The target is a diamine N-acetyltransferase from the Terrabacteria group.

Target sequence: MVRIEKLHEQNVKDCLHLKVTEDQDSFVSSFTESLAKAFIYYNQVTPFVIYNGTRVVGFILIRFNPDQNNYFIWQFLIDQHDQGKGYGEKALLQTIDWIRMDPRNQEIVTTYKIGNEKAVNLFNKFGFEQFEKIEDEVNVKLSL

Starting nanobody (VHH), numbered sequentially along the chain rather than by an antibody scheme: EVQLVESGGGLVQAGGSLRLSCVASGITVGNAVIAWYRQPPGNERDWVATITKNKINYADSVKGRFTVSRDNAKNTLYLQMNSLEPEDTATYYCWDIRKSIWGQGTLVTVSS

Backbone model:
């Protein structure tokens, strides 16, 4: 059973093993980089650990932007050995449900690099639409 | 109150066609973000297609066989299913993604 849970002291060490495939390294930040961002922007972000049963399979970092009343999905990774099993879809559904409970939120935004087909396929399922392309990145959003 | 009501399910032979309807109230389908999902017996729900105001995306397993369309005058979304196979047997749901409202579903059974 896939679930998300906030990152905390008892589960952070289990996330240190998370890796994407080599061809994804240019598209996706590491868990360690995401953790550094979470530390620096501590009051703006919510880090989630993705479980399948008792096993950590991924990580999501979201950031609320109060100036624009939106959530930004800043990092989203599924471990290379756990991809293609629907875990990303189930985790994203729960993340959107969590965001929906915040009455301040007007939209959810994310960015992925051109060529990241797994991100494209995933966000298309939830109706995210491109609104901007800058260099090699695509910005997509879902209005709530 | 947003409501979605699916209909049009039934028994059909393999190779046949069926059109499902999702009638909406409380939202306008022309501006909604709605997905079709299906739940095979004893299995989890699988994504079928998502329609927004600008585009339609399909699961690989149904691409070329299923078509989503809408009738704004009837505030209704359609799923046209052609070349049906027994593995298409499922309860089909429409889902308003923004409001997180699911319909009650309509059963499609494809016999060999």
């Amino acid at each position: 059973m896939v679930r998300i849970e906030k990152l905390h002291e008892q589960n952070v060490k289990d996330c240190l093993h998370l890796k994407v495939t080599e061809d994804q390294d240019s598209f996706v930040s590491s868990f360690t980089e995401s953790l550094a961002k979470a530390f620096i922007y501590y009051n703006q972000v919510t880090p989630f650990v993705i479980y399948n049963g008792t096993r950590v399979v991924g990580f999501i970092l979201i950031r609320f932007n109060p100036d624009q009343n939106n959530y930004f999905i800043w990092q989203f990774l599924i471990d290379q050995h756990d991809q293609g099993k629907g875990y990303g879809e189930k985790a994203l559904l729960q993340t959107i449900d969590w965001i929906r409970m915040d009455p301040r939120n007007q939209e959810i935004v994310t960015t992925y690099k051109i060529g990241n087909e797994k991100a494209v396929n995933l966000f298309n399922k939830f109706g995210f639409e491109q609104f901007e392309k800058i260099e090699d990145e695509v910005n997509v959003k879902l209005s709530l | 109150e947003v409501q979605l009501v699916e209909s049009g399910g039934g028994l059909v032979q393999a190779g046949g066609s069926l059109r499902l309807s999702c009638v909406a109230s409380g939202i306008t389908v022309g501006n909604a973000v709605i997905a079709w999902y299906r739940q095979p017996p004893g299995n989890e729900r699988d994504w079928v297609a998502t329609i927004t105001k600008n585009k339609i995306n399909y699961a690989d397993s149904v691409k070329g066989r299923f078509t989503v369309s809408r009738d704004n005058a009837k505030n209704t979304l359609y799923l046209q299913m052609n070349s049906l196979e027994p593995e298409d047997t499922a309860t089909y749901y429409c889902w308003d993604i923004r409001k997180s409202i699911w319909g009650q579903g309509t059963l499609v059974t494809v016999s060999s």

All structures and effects on binding described here are a computational model's plausible estimates, and none has been measured.

The first variant carries N54R and N57E in CDR2 and K99F in CDR3. In the starting design, which is the parent, N54 hydrogen-bonds to target E129, N57 rests against target N124, and K99 grazes target R100. The modelled interaction gets much weaker. R54 still lies against E129 but loses the hydrogen bond and gains no salt bridge, while E57 and F99 keep the old contacts. A long arginine may fit poorly where a short polar side chain already reaches its partner.

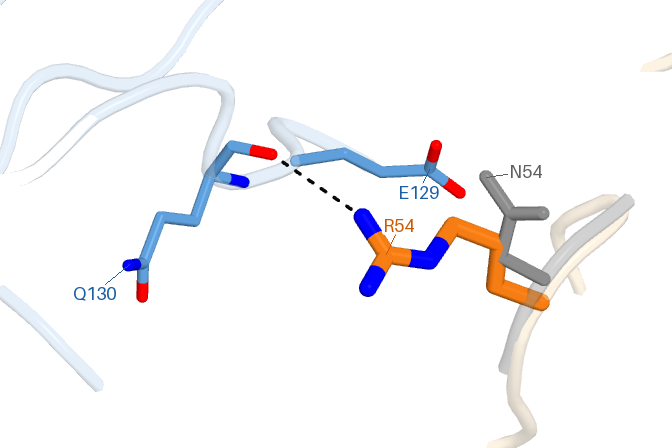
N54R beside target E129 and Q130, with the old side chain in gray, the new one in orange and target residues in blue. In every panel, a dashed line is a polar contact in that particular model; a bond that most other predictions lack is treated as absent in the text.

The next variant pairs T50V with N57R in CDR2. T50 lies against target K125 and hydrogen-bonds to its backbone, and N57 touches target N124. Here the modelled interaction weakens sharply, and the binder can no longer be placed reliably. Valine has the shape of threonine without its hydroxyl, so a lost hydrogen bond is one possible cause. Arginine near the positively charged K125 is another.

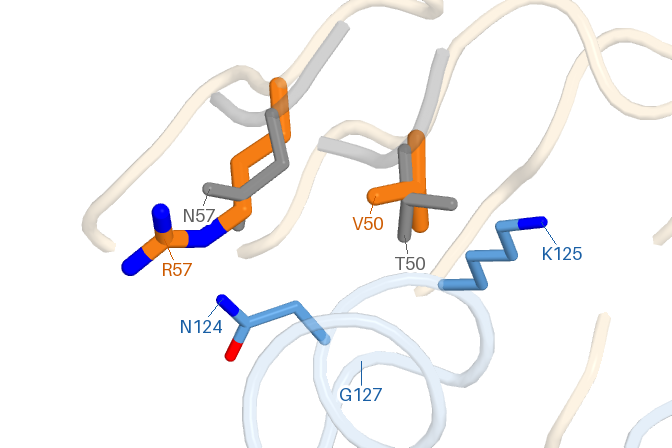
T50V and N57R with target N124, K125 and G127.

N54A is combined with I97L. N54 bonds to target E129, while I97, in CDR3, sits against target F126 and uses its backbone to hydrogen-bond to target R100. The result is a far weaker modelled interaction, with no dependable binding arrangement. Alanine cannot make the side-chain bond to E129. Leucine stays hydrophobic but branches farther from the backbone, which could disturb the fit at F126.

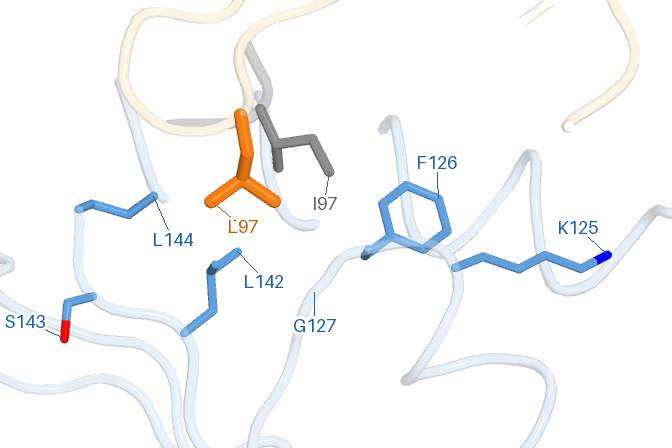
I97L laid onto the parent's pose, near target F126, G127 and L142.

Another variant makes N57G, I97F and R98W. N57 contacts target N124 and I97 target F126. R98, in CDR3, hydrogen-bonds through its backbone to target R100, bonds to the backbone of target S143, and lies along S143 and L144. The modelled interaction falls off steeply and the docking becomes uncertain. Adjacent aromatic rings may crowd CDR3 against the target's C-terminal end, although glycine also removes the side chain that met N124.

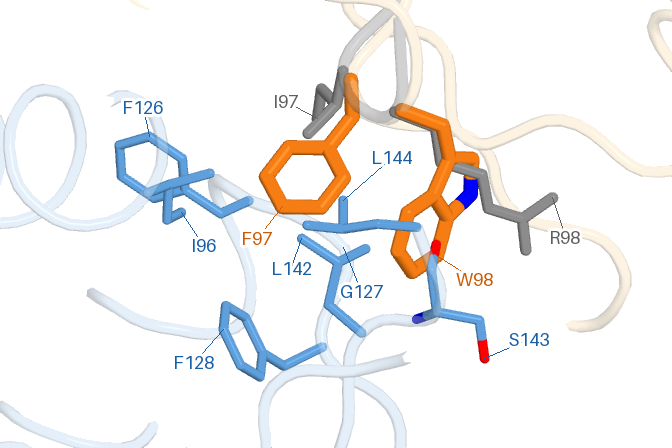
R98W and I97F laid onto the parent's pose, near target F126, L142, S143 and L144.

K55P in CDR2 is tested with I97F and S100G in CDR3. K55 hydrogen-bonds to target N124 and to the backbone of target F128, I97 meets target F126, and S100 leans on target R100. This variant's modelled interaction is much weaker, and its position on the target is unresolved. Proline cannot donate hydrogen bonds and may bend CDR2, while phenylalanine may be too bulky at position 97.

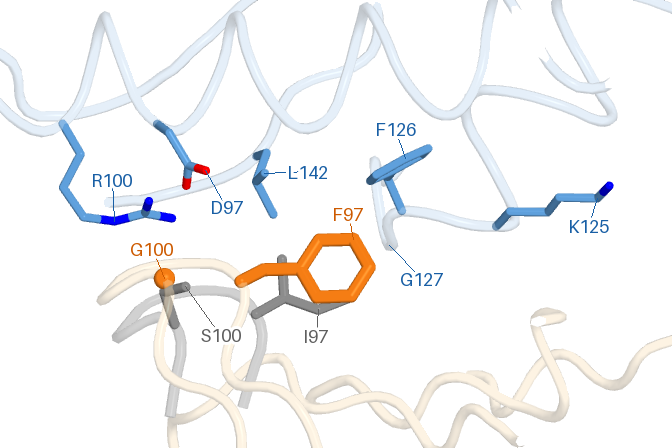
I97F and S100G with target D97, R100 and F126.

T50W, N57L and I97D replace the binder residues that touch target K125, N124 and F126, respectively. A large drop in the modelled interaction follows, and no trustworthy complex emerges. Tryptophan is far larger than the threonine that reached the K125 backbone, and aspartate would put a charge against a hydrophobic ring. Either could be enough.

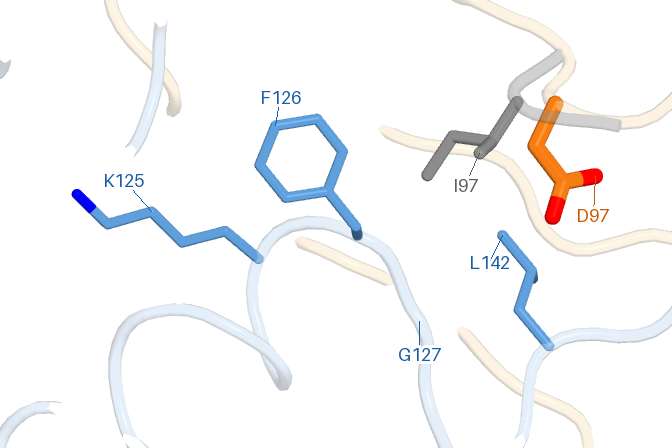
I97D laid onto the parent's pose, near target K125, F126, G127 and L142.

The following variant introduces valines through K53V and N54V in CDR2 and S100V in CDR3. K53 only brushes target E129, N54 hydrogen-bonds to it, and S100 touches target R100. The modelled interaction becomes far weaker, without a settled placement. The likely difficulty is that nonpolar side chains now face charged target residues and offer them no hydrogen-bonding partner.

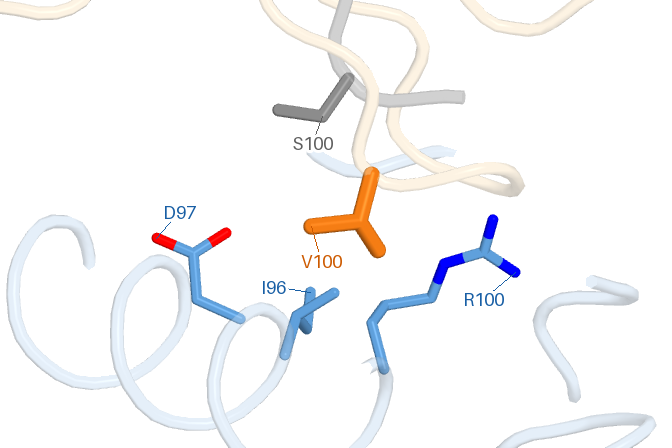
S100V with target I96, D97 and R100.

K55T, R98T and K99D each remove a positive charge from the binder. K55 bonds to target N124 and F128, R98 contacts target R100, S143 and L144, and K99 is at the fringe of R100. The modelled interaction is essentially unchanged, and the parent is kept. T55 loses the lysine's hydrogen bonds and just reaches target E129. T98 gives up S143 but retains L144 and the backbone bond to R100, and D99 stays peripheral. The long basic side chains appear dispensable in this combination, though gains and losses could be cancelling.

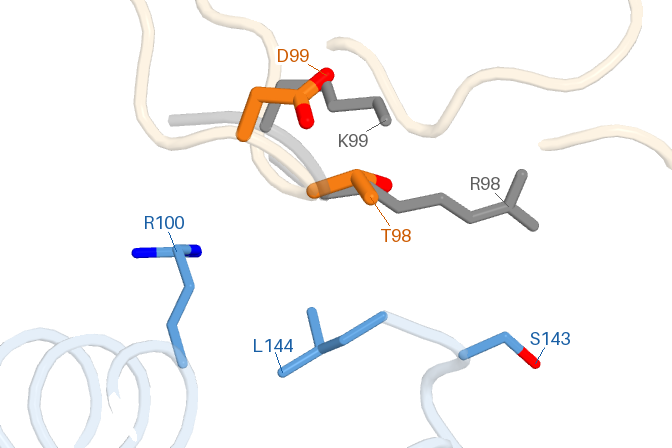
R98T and K99D with target R100, S143 and L144.

V33N in CDR1 comes with N54G and N57I. In the parent, V33 rests on target L142, N54 bonds to target E129, and N57 contacts target N124. The modelled interaction weakens greatly, leaving the binder's orientation in doubt. The substitutions put a polar amide beside a leucine and strip polar groups from beside E129 and N124, so several mismatches may add up.

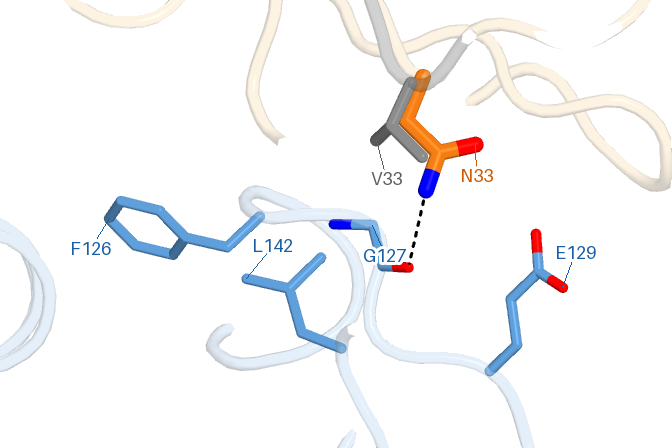
V33N with target F126, G127, E129 and L142.

A32S, K55G and N57Y are made together. A32, in CDR1, has no consistent target contact, K55 bonds to target N124 and F128, and N57 lies against N124. The outcome is a much weaker modelled interaction. Neither S32 nor G55 engages the target, while Y57 stays on N124. Binder K53 now meets target E129, but V33 leaves target L142 and binder T52 no longer sits snugly on target G127 and E129. This suggests a shift in CDR2, perhaps from the flexible glycine or the bulky tyrosine.

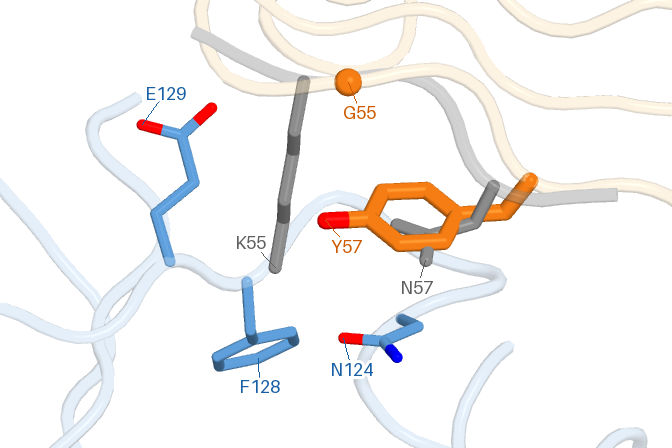
K55G and N57Y with target N124, F128 and E129.

Next come N31D, K55R and S100D. N31, in CDR1, makes no regular contact with the target, K55 bonds to target N124 and the F128 backbone, and S100 rests against target R100. The modelled interaction gets stronger, and this variant becomes the parent. R55 keeps the F128 bond and trades the N124 bond for a salt bridge with target E129. D100 lies against R100, though close to the like charge of target D97, and D31 remains out of contact. Binder N54 loses E129, and V33 loses target L142. Better charge pairing plausibly outweighs these losses, but no substitution can be credited alone.

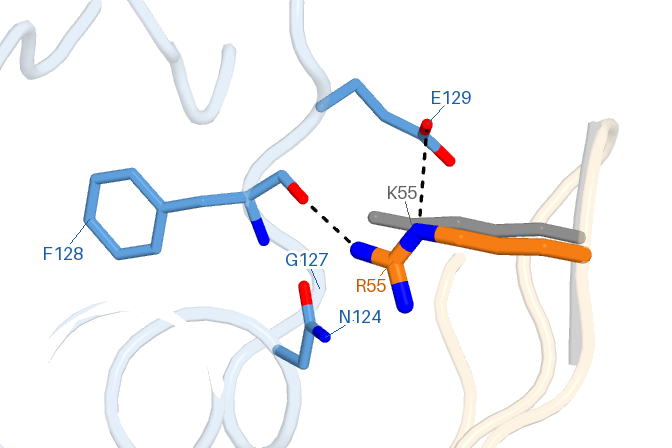
K55R with target N124, G127, F128 and E129.

On this parent, R55Y is paired with N57T. R55 holds the target's F128 backbone and E129 side chain, and N57 touches target N124. The variant strengthens the modelled interaction and takes over as parent, bringing D31 and D100 with it. Y55 lies across target N124, G127 and E129, hydrogen-bonding to the N124 side chain and the backbones of N124 and F128. T57 keeps the N124 contact, and binder N54 regains its bond to E129. A broad ring with a polar tip seems to suit this exposed stretch of backbone better than the salt bridge does, although T57 may share in the gain.

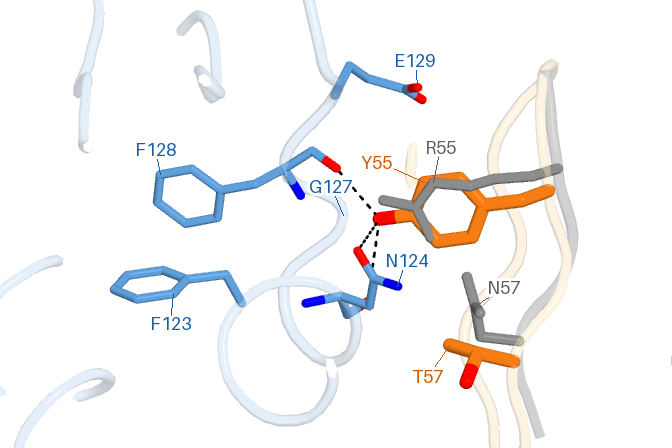
R55Y and N57T with target N124, G127, F128 and E129.

Y55H and T57S alter the same positions, where Y55 spans the target between N124 and E129 and T57 touches N124. The modelled interaction gets weaker. H55 makes only glancing contact with N124 and E129, without the tyrosine's hydrogen bonds, and S57 hardly reaches N124. Both replacements resemble the residues they succeed but are probably too small to fill the same space.

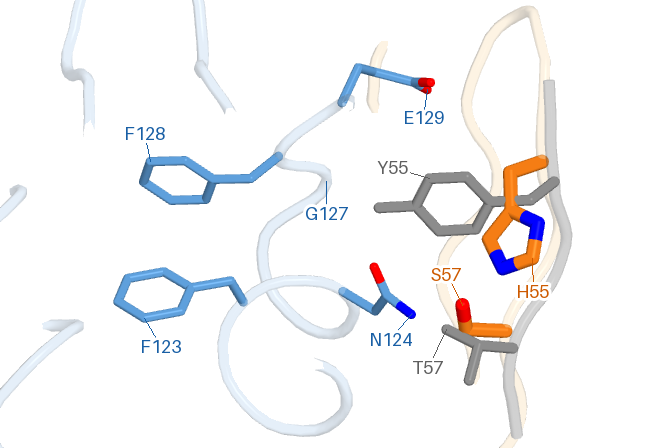
Y55H and T57S with target N124, G127, F128 and E129.

V33P is combined with W95K and R98Y in CDR3. In this parent V33 touches target G127, W95 covers target L93 and F126, and R98 lies on target S143 while its backbone bonds to target R100. The modelled interaction is far weaker, and the prediction offers no reliable complex. Placing a charged lysine on the hydrophobic L93 and F126 patch is a likely cause, but the proline and the ring at position 98 may also matter.

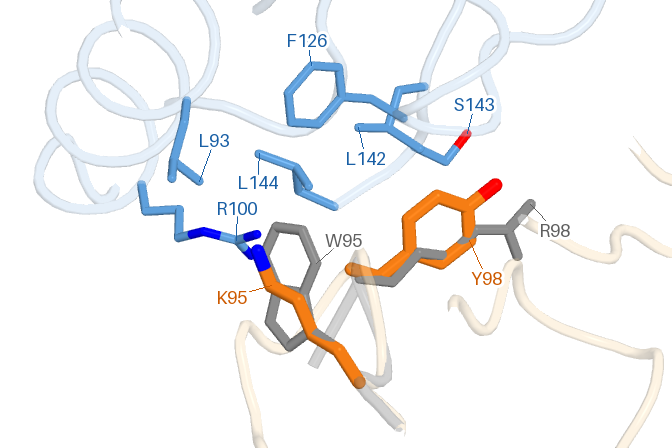
R98Y and W95K laid onto the parent's pose, near target L93, R100, F126 and S143.

V33F, N54S and D100G follow. V33 contacts target G127 and N54 bonds to target E129, while D100, still near target D97, forms a salt bridge with target R100 in this parent. There is no appreciable change in the modelled interaction, so the parent stays. F33 extends over G127, E129 and L142, and S54 preserves the hydrogen bond to E129. G100 scarcely meets R100, binder T52 and Y55 sit less closely on E129, and Y55 loses its bond to the N124 side chain. The ring's added surface may offset these losses.

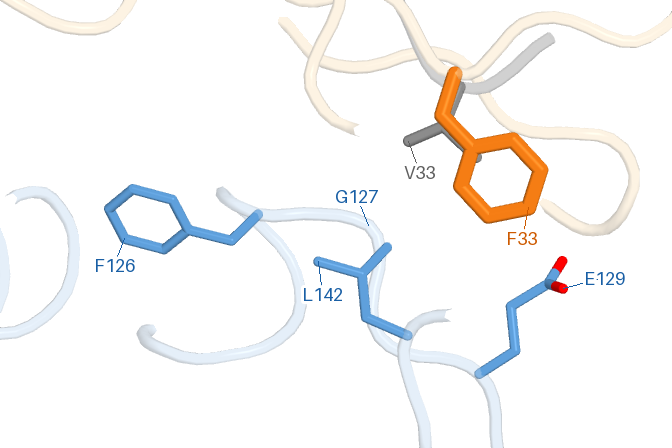
V33F with target F126, G127, E129 and L142.

Y55G is made with D100S, which restores the starting serine. Y55 contacts target N124, G127, F128 and E129, and D100 pairs with target R100. The modelled interaction weakens substantially. G55 has no lasting contact, S100 touches R100 without a salt bridge, and binder V33 leaves G127. Since the preceding variant tolerates losing D100, removal of the tyrosine is probably the larger cause.

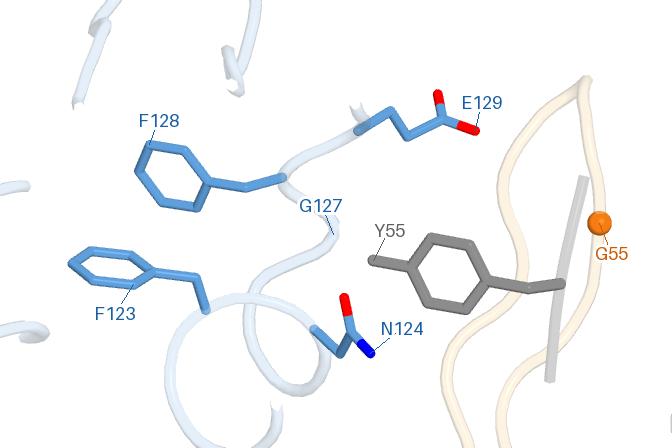
Y55G with target N124, G127, F128 and E129.

V33S accompanies Y55R, a return to arginine. V33 rests on target G127, which Y55 also covers along with target N124 and E129. A much weaker modelled interaction results. S33 makes no regular contact. R55 bonds to N124 and the F128 backbone and forms a salt bridge with E129, but does not cover G127. Arginine serves well in an earlier parent, so the size of the drop may reflect both substitutions withdrawing from G127 at once.

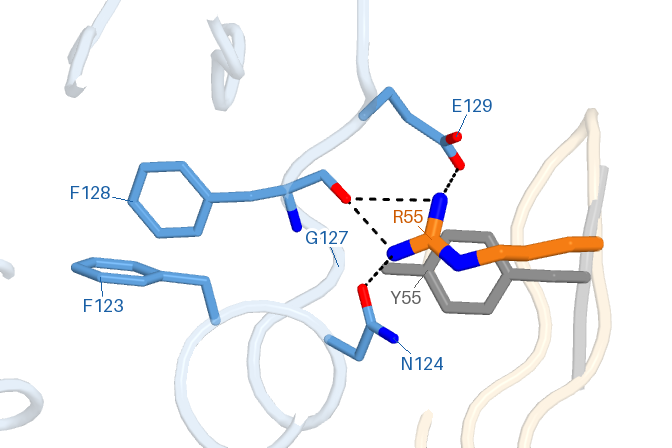
Y55R with target N124, G127, F128 and E129.

Y55S is paired with R98W. Y55 bonds to target N124 and F128, and R98 contacts target R100 and S143. The modelled interaction gets much weaker, and the binder has no well-defined position. Serine probably cannot reach the tyrosine's partners, and every variant with an aromatic residue at position 98 has lost its defined placement, so both substitutions are suspect.

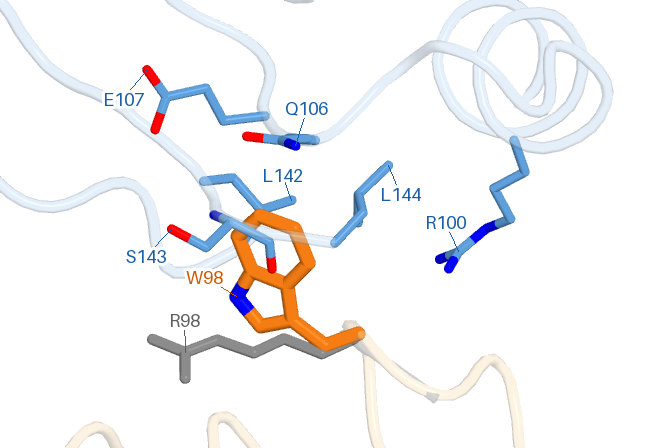
R98W laid onto the parent's pose, near target R100, L142, S143 and L144.

The best design overall is the R55Y and N57T variant, which differs from the start by N31D, K55Y, N57T and S100D. Its interface is confidently predicted, and its modelled interaction is stronger than the starting design's.

Final sequence: EVQLVESGGGLVQAGGSLRLSCVASGITVGDAVIAWYRQPPGNERDWVATITKNYITYADSVKGRFTVSRDNAKNTLYLQMNSLEPEDTATYYCWDIRKDIWGQGTLVTVSS

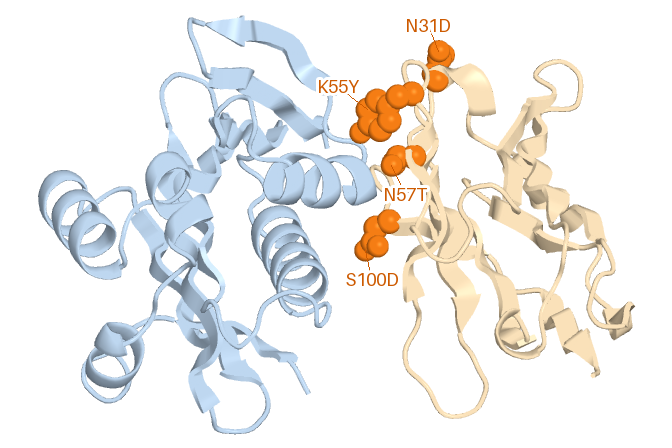
The final complex, with the target in pale blue, the binder in pale orange and the side chains that differ from the start as orange spheres.

The predictions favor a binder that combines polar contacts along target N124 to E129 with hydrophobic cover for target L93 and F126. In CDR2 they favor tyrosine at 55, small hydrogen-bonding residues at 50, 52 and 54, and a compact threonine at 57. In CDR3 they favor keeping W95 and I97, together with the backbone bonds from positions 97 and 98 to target R100. Aspartate at 100 can pair with that arginine but appears optional. Position 33 seems to prefer a hydrophobic side chain, valine or phenylalanine, near target G127. Framework residues Y37, E44 and W47 meet target E89, K90 and K125, respectively, and were never varied.

The predictions disfavor any tested replacement of I97, aromatic rings at 98, charge at 95, glycine or proline at 55, nonpolar residues at 54, and bulky or charged residues at 57. Because every variant changes several positions, each of these preferences is an inference from substitutions made in combination.